Researcher: The target is an RNA-binding protein from Chloroflexota, and the binder is a nanobody.

Target sequence: MVAKEGKMCLAKVYLSTNGQRELLVEEVTSLKIEGKMLHLRTLFGEQKEIAAAVREVDFQNSTITLDKLG

Starting nanobody sequence: QVQLQESGGGLVQPGGSLRLSCAASGDGFSDYPVGWYRQAPGHQRELVAVKVNEDLSAYTESVKGRFTISRDNARKMVYLQMNSLKPEDTAVYYCNASLDIFGYPPDGEGTYWGQGTQVTVSS

Modeller: Nobody has measured any of this binding: the structures are modelled, and every verdict on a substitution is a computed prediction.

Researcher: The first round puts aspartate in place of Leu56, in the binder's CDR2. Does that disrupt the binder's association with the target?

Modeller: Yes, association is predicted to be disrupted, so the starting design stays as the reference. Neither version is placed on the target with any confidence, so there are no contacts to compare. The likeliest reason is the side chain itself: aspartate replaces a greasy group with a charged one, which would be a poor trade if this position faces a nonpolar surface.

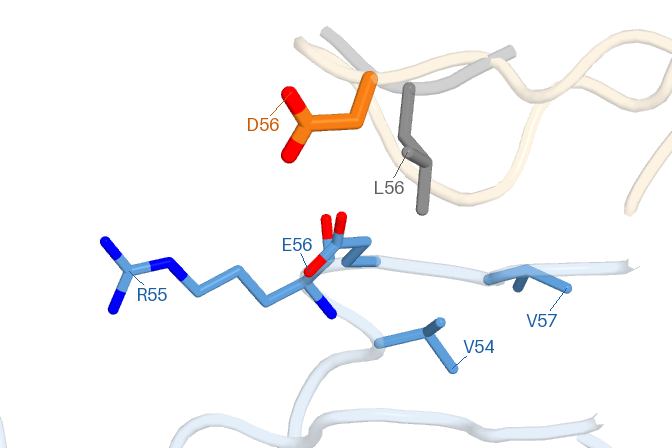
Aspartate in place of the binder's Leu56, with target residues Val54, Arg55, Glu56 and Val57; the old side chain is gray, the new one orange and the target's residues blue. Throughout, dashed lines are the polar contacts of just the one model drawn; the text counts only contacts that most of the models share.

Researcher: Next, aspartate in place of Pro105, in CDR3. Is this variant likely to gain or lose affinity for the target?

Modeller: Likely to gain affinity, by the prediction, and it becomes the reference. What Pro105 did before is unknown, because the starting design has no reliable pose. In the new model, Asp105 forms a salt bridge with the target's Lys32. Proline has no charge to offer a lysine, and aspartate does, so the opposite charges probably account for at least part of the gain.

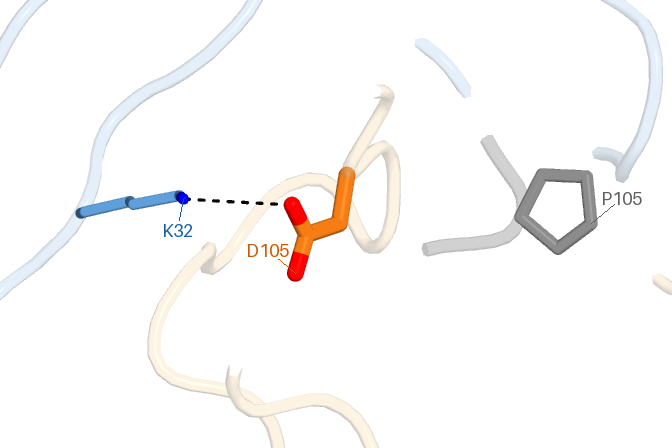
Aspartate in place of the binder's Pro105, with the target's Lys32.

Researcher: Keeping Asp105, the third round has isoleucine in place of Phe102, also in CDR3. Weaker or stronger?

Modeller: Stronger, by the prediction, and isoleucine is carried forward. Phe102 lies against a broad, mostly nonpolar patch of the target: Met1, Ala11, Val28, Thr29, Ser30, Leu31 and Ile64. Ile102 covers nearly the same patch, with Met8 in place of Met1. Its neighbour in the binder, Ile101, now also packs against the target's Val54 and Ile64. A smaller side chain that is still greasy seems to suit this patch, perhaps by leaving room for Ile101.

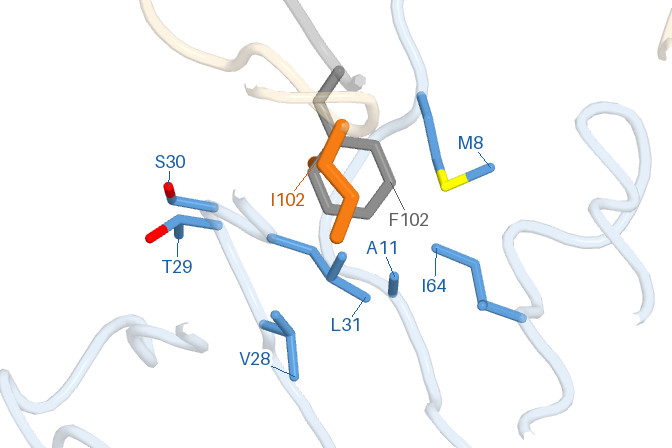
Isoleucine in place of the binder's Phe102, with target residues Met8, Ala11, Val28, Thr29, Ser30, Leu31 and Ile64.

Researcher: Now tyrosine in place of Leu99, in CDR3. Would that variant be preferred over the reference for engaging the target?

Modeller: No, the reference is predicted to bind better, so Leu99 stays. The backbone of residue 99 hydrogen-bonds with the backbone of the target's Ile33, and that survives the change. Tyr99 even adds packing against the target's Lys32. Elsewhere, though, the binder's Tyr104 loses its contact with Thr29. The larger, more polar side chain may disturb the rest of the loop, at a cost the new lysine contact doesn't repay.

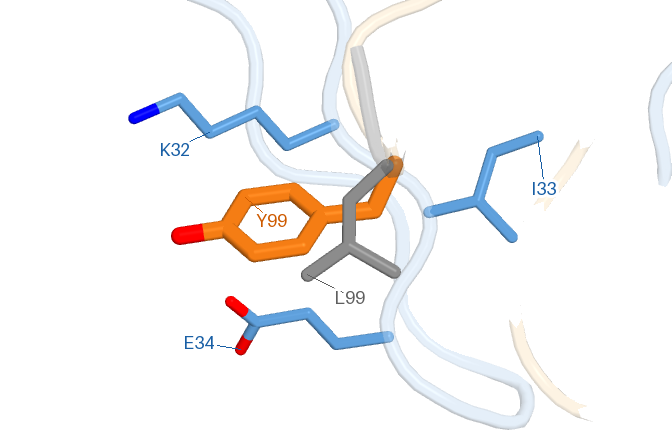
Tyrosine in place of the binder's Leu99, with target residues Lys32, Ile33 and Glu34.

Researcher: The fifth round moves to CDR2, with lysine in place of Val52. Does it disrupt association?

Modeller: Yes, and the predicted disruption is large; the reference is unchanged. Val52 packs against the target's Val54, one nonpolar side chain on another. With lysine there, the model no longer gives a trustworthy placement. A positive charge is a poor partner for a valine, which probably explains much of the loss.

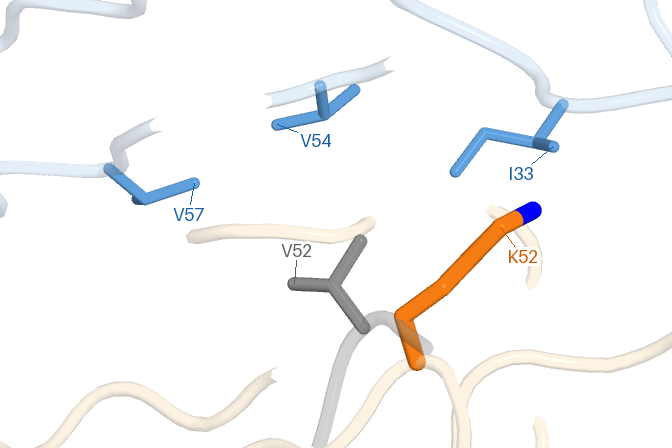
Lysine in place of the binder's Val52, with target residues Ile33, Val54 and Val57.

Researcher: Back to position 56, this time with valine in place of Leu56. Is the variant likely to gain or lose affinity?

Modeller: Likely to gain affinity, according to the prediction, and Val56 joins the reference. Leu56 touches the target's Val54, Arg55 and Glu56. Val56 keeps the first two and gives up the glutamate. The contact list gets shorter, so it doesn't explain the gain. One possibility is that the smaller nonpolar side chain simply fits better here.

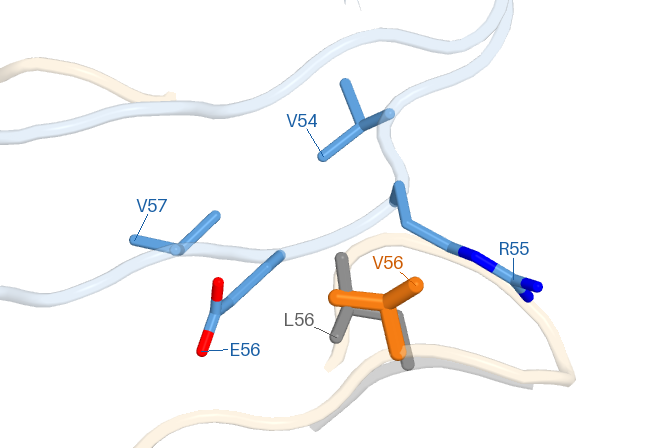
Valine in place of the binder's Leu56, with target residues Val54, Arg55, Glu56 and Val57.

Researcher: Round seven has leucine in place of Ile101, in CDR3. Weaker or stronger?

Modeller: Weaker, by the prediction, so Ile101 stays. Ile101 packs against the target's Leu31, Ile33, Val54 and Ile64, and its backbone hydrogen-bonds with that of Leu31. Leu101 keeps all of this except the contact with Ile64. The binder's Asn53 also loses its hydrogen bond to the backbone of Val54. Leucine is just as greasy but shaped differently, and that difference may be enough to unsettle the packing.

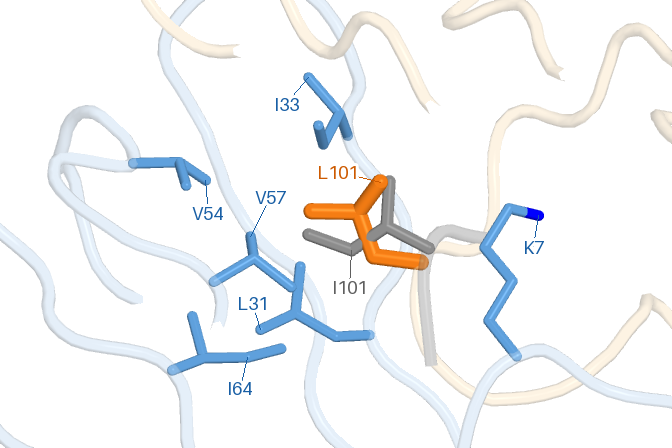
Leucine in place of the binder's Ile101, with target residues Lys7, Leu31, Ile33, Val54, Val57 and Ile64.

Researcher: The eighth round makes two substitutions at once: leucine in place of Val52 and phenylalanine in place of Ile102. Would this pair be preferred over the reference?

Modeller: No, the reference is predicted to bind far better. Leu52 still packs against the target's Val54, as Val52 does. Phe102 gains Met8 but loses Leu31. Beyond the two edited positions, Asn53 loses its hydrogen bond to the backbone of Val54, and Ile101 no longer packs on that valine. Round three already favored isoleucine over phenylalanine at 102, so the larger ring is probably part of the problem. What Leu52 contributes can't be separated out.

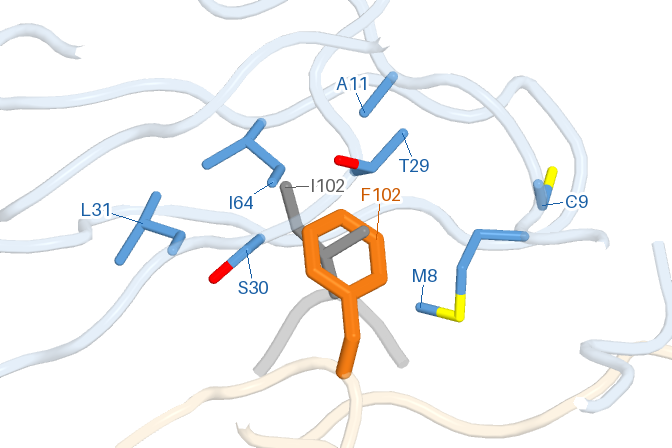
Phenylalanine in place of the binder's Ile102, from the variant that also has leucine in place of Val52, with target residues Met8, Cys9, Ala11, Thr29, Ser30, Leu31 and Ile64.

Researcher: Next is tryptophan in place of Asn53, in CDR2. Does it disrupt association?

Modeller: Yes, association is predicted to be badly disrupted, and Asn53 is retained. The asparagine side chain hydrogen-bonds to the backbone of the target's Val54. Trp53 can't replace that bond in the model, though it does pack against Ile33 and Val54. The extra nonpolar contact apparently doesn't make up for the lost polar one, or for the strain of fitting so large a group.

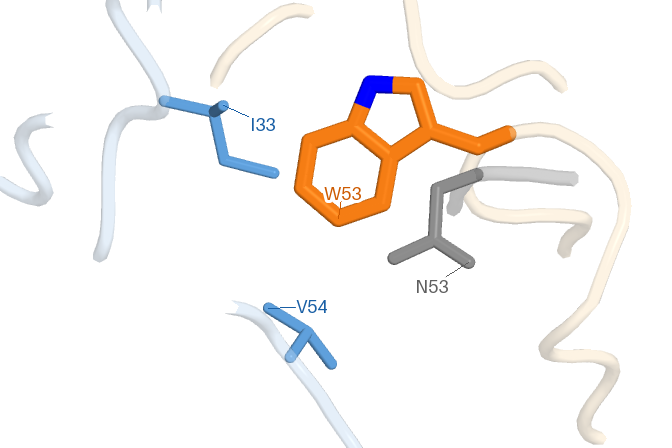
Tryptophan in place of the binder's Asn53, with target residues Ile33 and Val54.

Researcher: Round ten is the first in CDR1: tyrosine in place of Pro33. Likely to gain or lose affinity?

Modeller: Likely to lose affinity, and the predicted loss is large, so Pro33 remains. Pro33 only grazes the target's Ile33, whereas Tyr33 packs firmly on it, and the binder's Tyr104 picks up Leu10. Against that, Leu99 loses its backbone hydrogen bond with the target's Ile33, and Ile101 loses its contact with Ile64. The bulkier tyrosine probably pushes CDR3 out of a better position.

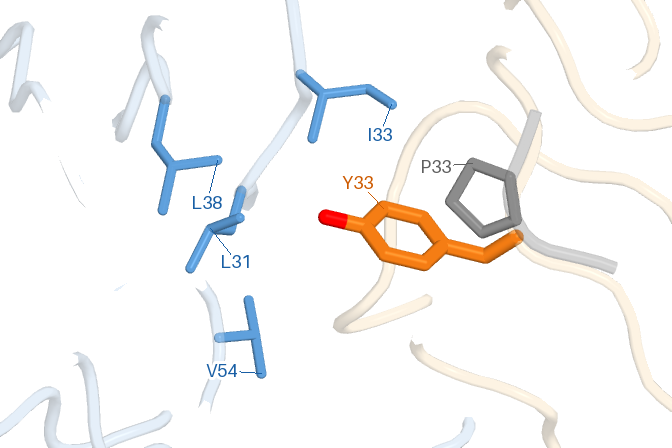
Tyrosine in place of the binder's Pro33, with target residues Leu31, Ile33, Leu38 and Val54.

Researcher: Position 56 again, now with tryptophan in place of Val56. Weaker or stronger?

Modeller: Much weaker, by the prediction; Val56 stays in the reference. Val56 packs against the target's Val54 and Arg55, and with tryptophan the model loses any dependable placement. Size is the likely reason, since the smaller valine was also favored over leucine here.

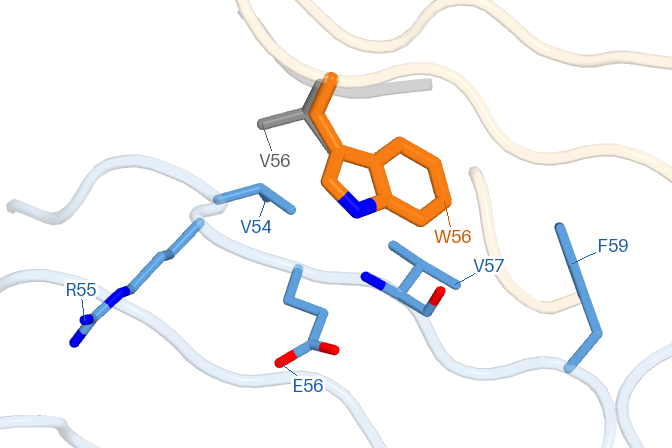
Tryptophan in place of the binder's Val56, with target residues Val54, Arg55, Glu56, Val57 and Phe59.

Researcher: Round twelve pairs two CDR3 substitutions: phenylalanine in place of Asp100 and glutamate in place of Pro106. Is the pair preferred over the reference?

Modeller: Yes, it is predicted to bind better, and both substitutions are carried forward. Asp100 hydrogen-bonds to the target's Ser30 and to the backbone of Leu31, and touches Lys32. Phe100 gives up those hydrogen bonds and packs on Lys32. Pro106 has only a marginal contact with Arg41, and Glu106 has no lasting contact at all. Elsewhere, Ile102 gains a backbone hydrogen bond with Leu31 and Tyr104 packs on Lys4, while Ile101 loses Val54 and Ile102 loses Val28. An aromatic ring can pack well along a lysine's long side chain, which may help, but the two substitutions were never tested apart.

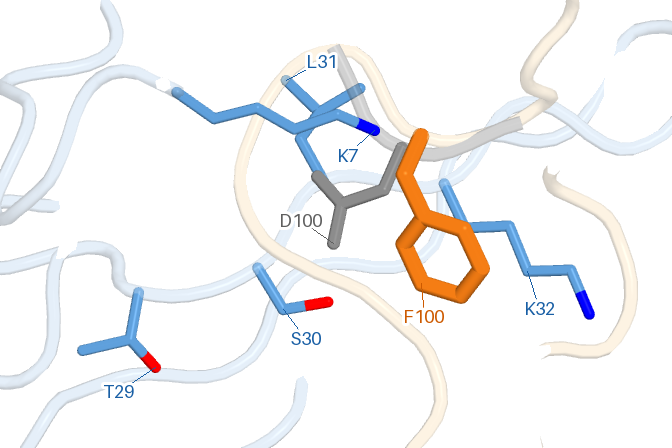
Phenylalanine in place of the binder's Asp100, from the variant that also has glutamate in place of Pro106, with target residues Lys7, Thr29, Ser30, Leu31 and Lys32.

Researcher: With those two in place, aspartate replaces Leu99. Does this disrupt association?

Modeller: Yes, severely, by the prediction, and Leu99 holds its place. The contacts don't show why. Asp99 still touches the target's Lys32 and keeps the backbone hydrogen bond with Ile33, while Phe100 gains Ser30 and Ile102 gains Val28. All that can be said is that a charged group has replaced a greasy one, and that being near a lysine doesn't rescue it.

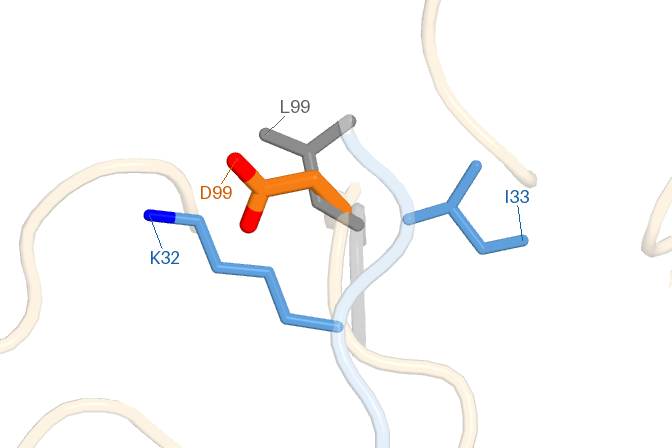
Aspartate in place of the binder's Leu99, with target residues Lys32 and Ile33.

Researcher: Leucine in place of Ile101 returns, now in the updated reference. Likely to gain or lose affinity?

Modeller: Likely neither; affinity is predicted to hold, and the reference is kept. Ile101 now packs on the target's Leu31 and Ile33. Leu101 shifts to Val54, Val57 and Ile64, and keeps the backbone hydrogen bond with Leu31. One set of nonpolar contacts replaces another, which fits an even result. The same substitution was unfavorable in round seven, so its effect seems to depend on the surrounding loop.

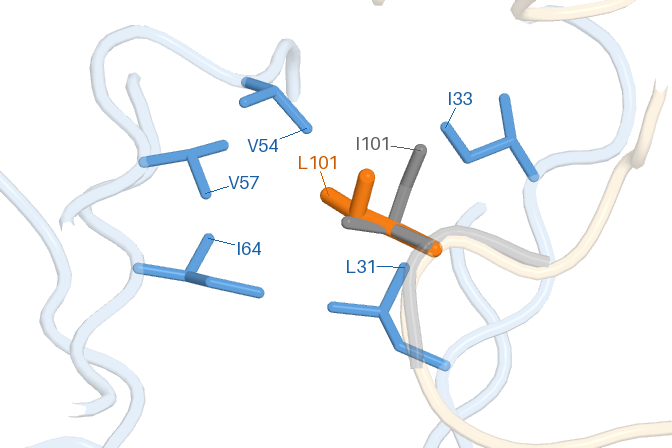
Leucine in place of the binder's Ile101, with target residues Leu31, Ile33, Val54, Val57 and Ile64.

Researcher: The fifteenth round combines isoleucine in place of Pro33 with aspartate in place of Leu99. Weaker or stronger?

Modeller: Far weaker, by the prediction, so neither is kept. The binder's Ile33 packs on the target's Ile33, which Pro33 only brushes, and Asp99 keeps the contacts Leu99 had. Ile102 loses Ile64 and Tyr104 loses Lys4, against a few gains elsewhere in CDR3. Aspartate at 99 was already very unfavorable alone, so it probably weighs heavily here. Isoleucine at 33 doesn't rescue it, and its own effect stays hidden.

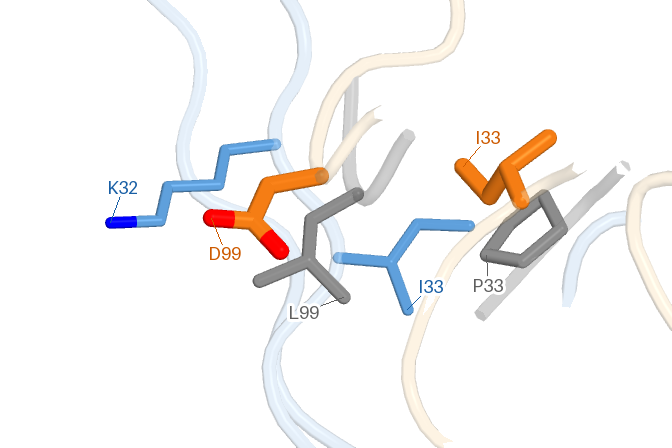
Isoleucine in place of the binder's Pro33 and aspartate in place of its Leu99, with target residues Lys32 and Ile33.

Researcher: Then tyrosine in place of Leu99 together with leucine in place of Tyr104. Preferred over the reference?

Modeller: No, the reference is predicted to bind far better. Tyr99 matches Leu99's contacts with Lys32 and Ile33. Leu104, however, loses the packing on the target's Lys4 and makes only slight contact with Thr29. Losing an aromatic ring beside a lysine may hurt, but tyrosine at 99 was unfavorable by itself earlier, so the blame can't be divided.

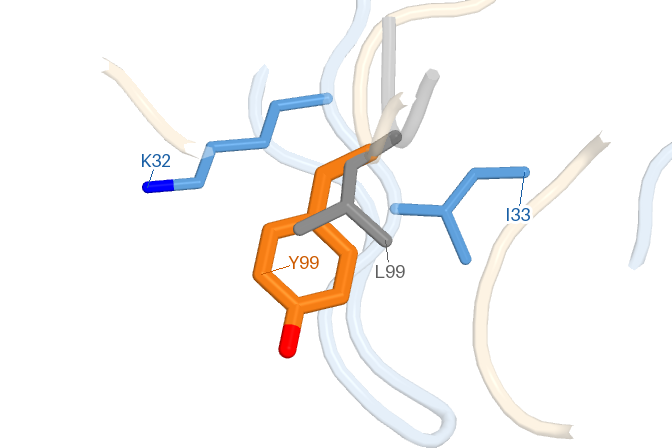
Tyrosine in place of the binder's Leu99, from the variant that also has leucine in place of Tyr104, with target residues Lys32 and Ile33.

Researcher: Which design finishes as the overall best?

Modeller: The reference set in round twelve. It differs from the start by Val56, Phe100, Ile102, Asp105 and Glu106, and is predicted to be far better, with a moderately confident interface.

Final nanobody sequence: QVQLQESGGGLVQPGGSLRLSCAASGDGFSDYPVGWYRQAPGHQRELVAVKVNEDVSAYTESVKGRFTISRDNARKMVYLQMNSLKPEDTAVYYCNASLFIIGYDEDGEGTYWGQGTQVTVSS

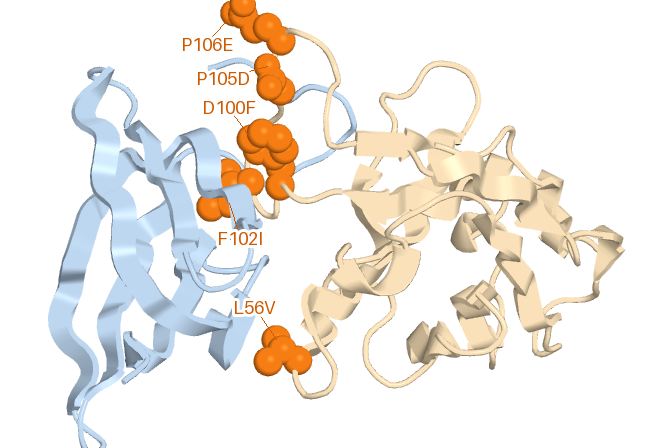
The whole final complex, with the target in pale blue, the binder in pale orange and the side chains that differ from the start as orange spheres.

Researcher: So what does this target want from a binder?

Modeller: The predictions favor compact, nonpolar side chains against its greasy surface. In CDR2, that means valine at 52 and 56, both against the target's Val54. Lysine at 52 is disfavored, as are aspartate and tryptophan at 56. Between them, Asn53 should keep its hydrogen bond to the backbone of Val54.

In CDR3, isoleucine at 102 is favored over phenylalanine for the patch around Met8, Leu31 and Ile64. Position 101 wants a nonpolar side chain, with isoleucine the safer choice. Leucine suits 99, where tyrosine and especially aspartate do worse. In CDR1, Pro33 is best not replaced by tyrosine.

The target's lysines offer a second theme. Phe100 packs on Lys32 and Tyr104 on Lys4, though neither position was tested in isolation. Aspartate at 105 is favored over proline, but its salt bridge with Lys32 is absent from the final model's contacts, so charge pairing is a tentative explanation. The failure of aspartate at 99 shows that a negative charge near Lys32 isn't enough by itself.

Above all, the predictions warn against counting contacts. Several bulky substitutions add new ones and still do worse, often while a hydrogen bond or a neighbour's packing is lost.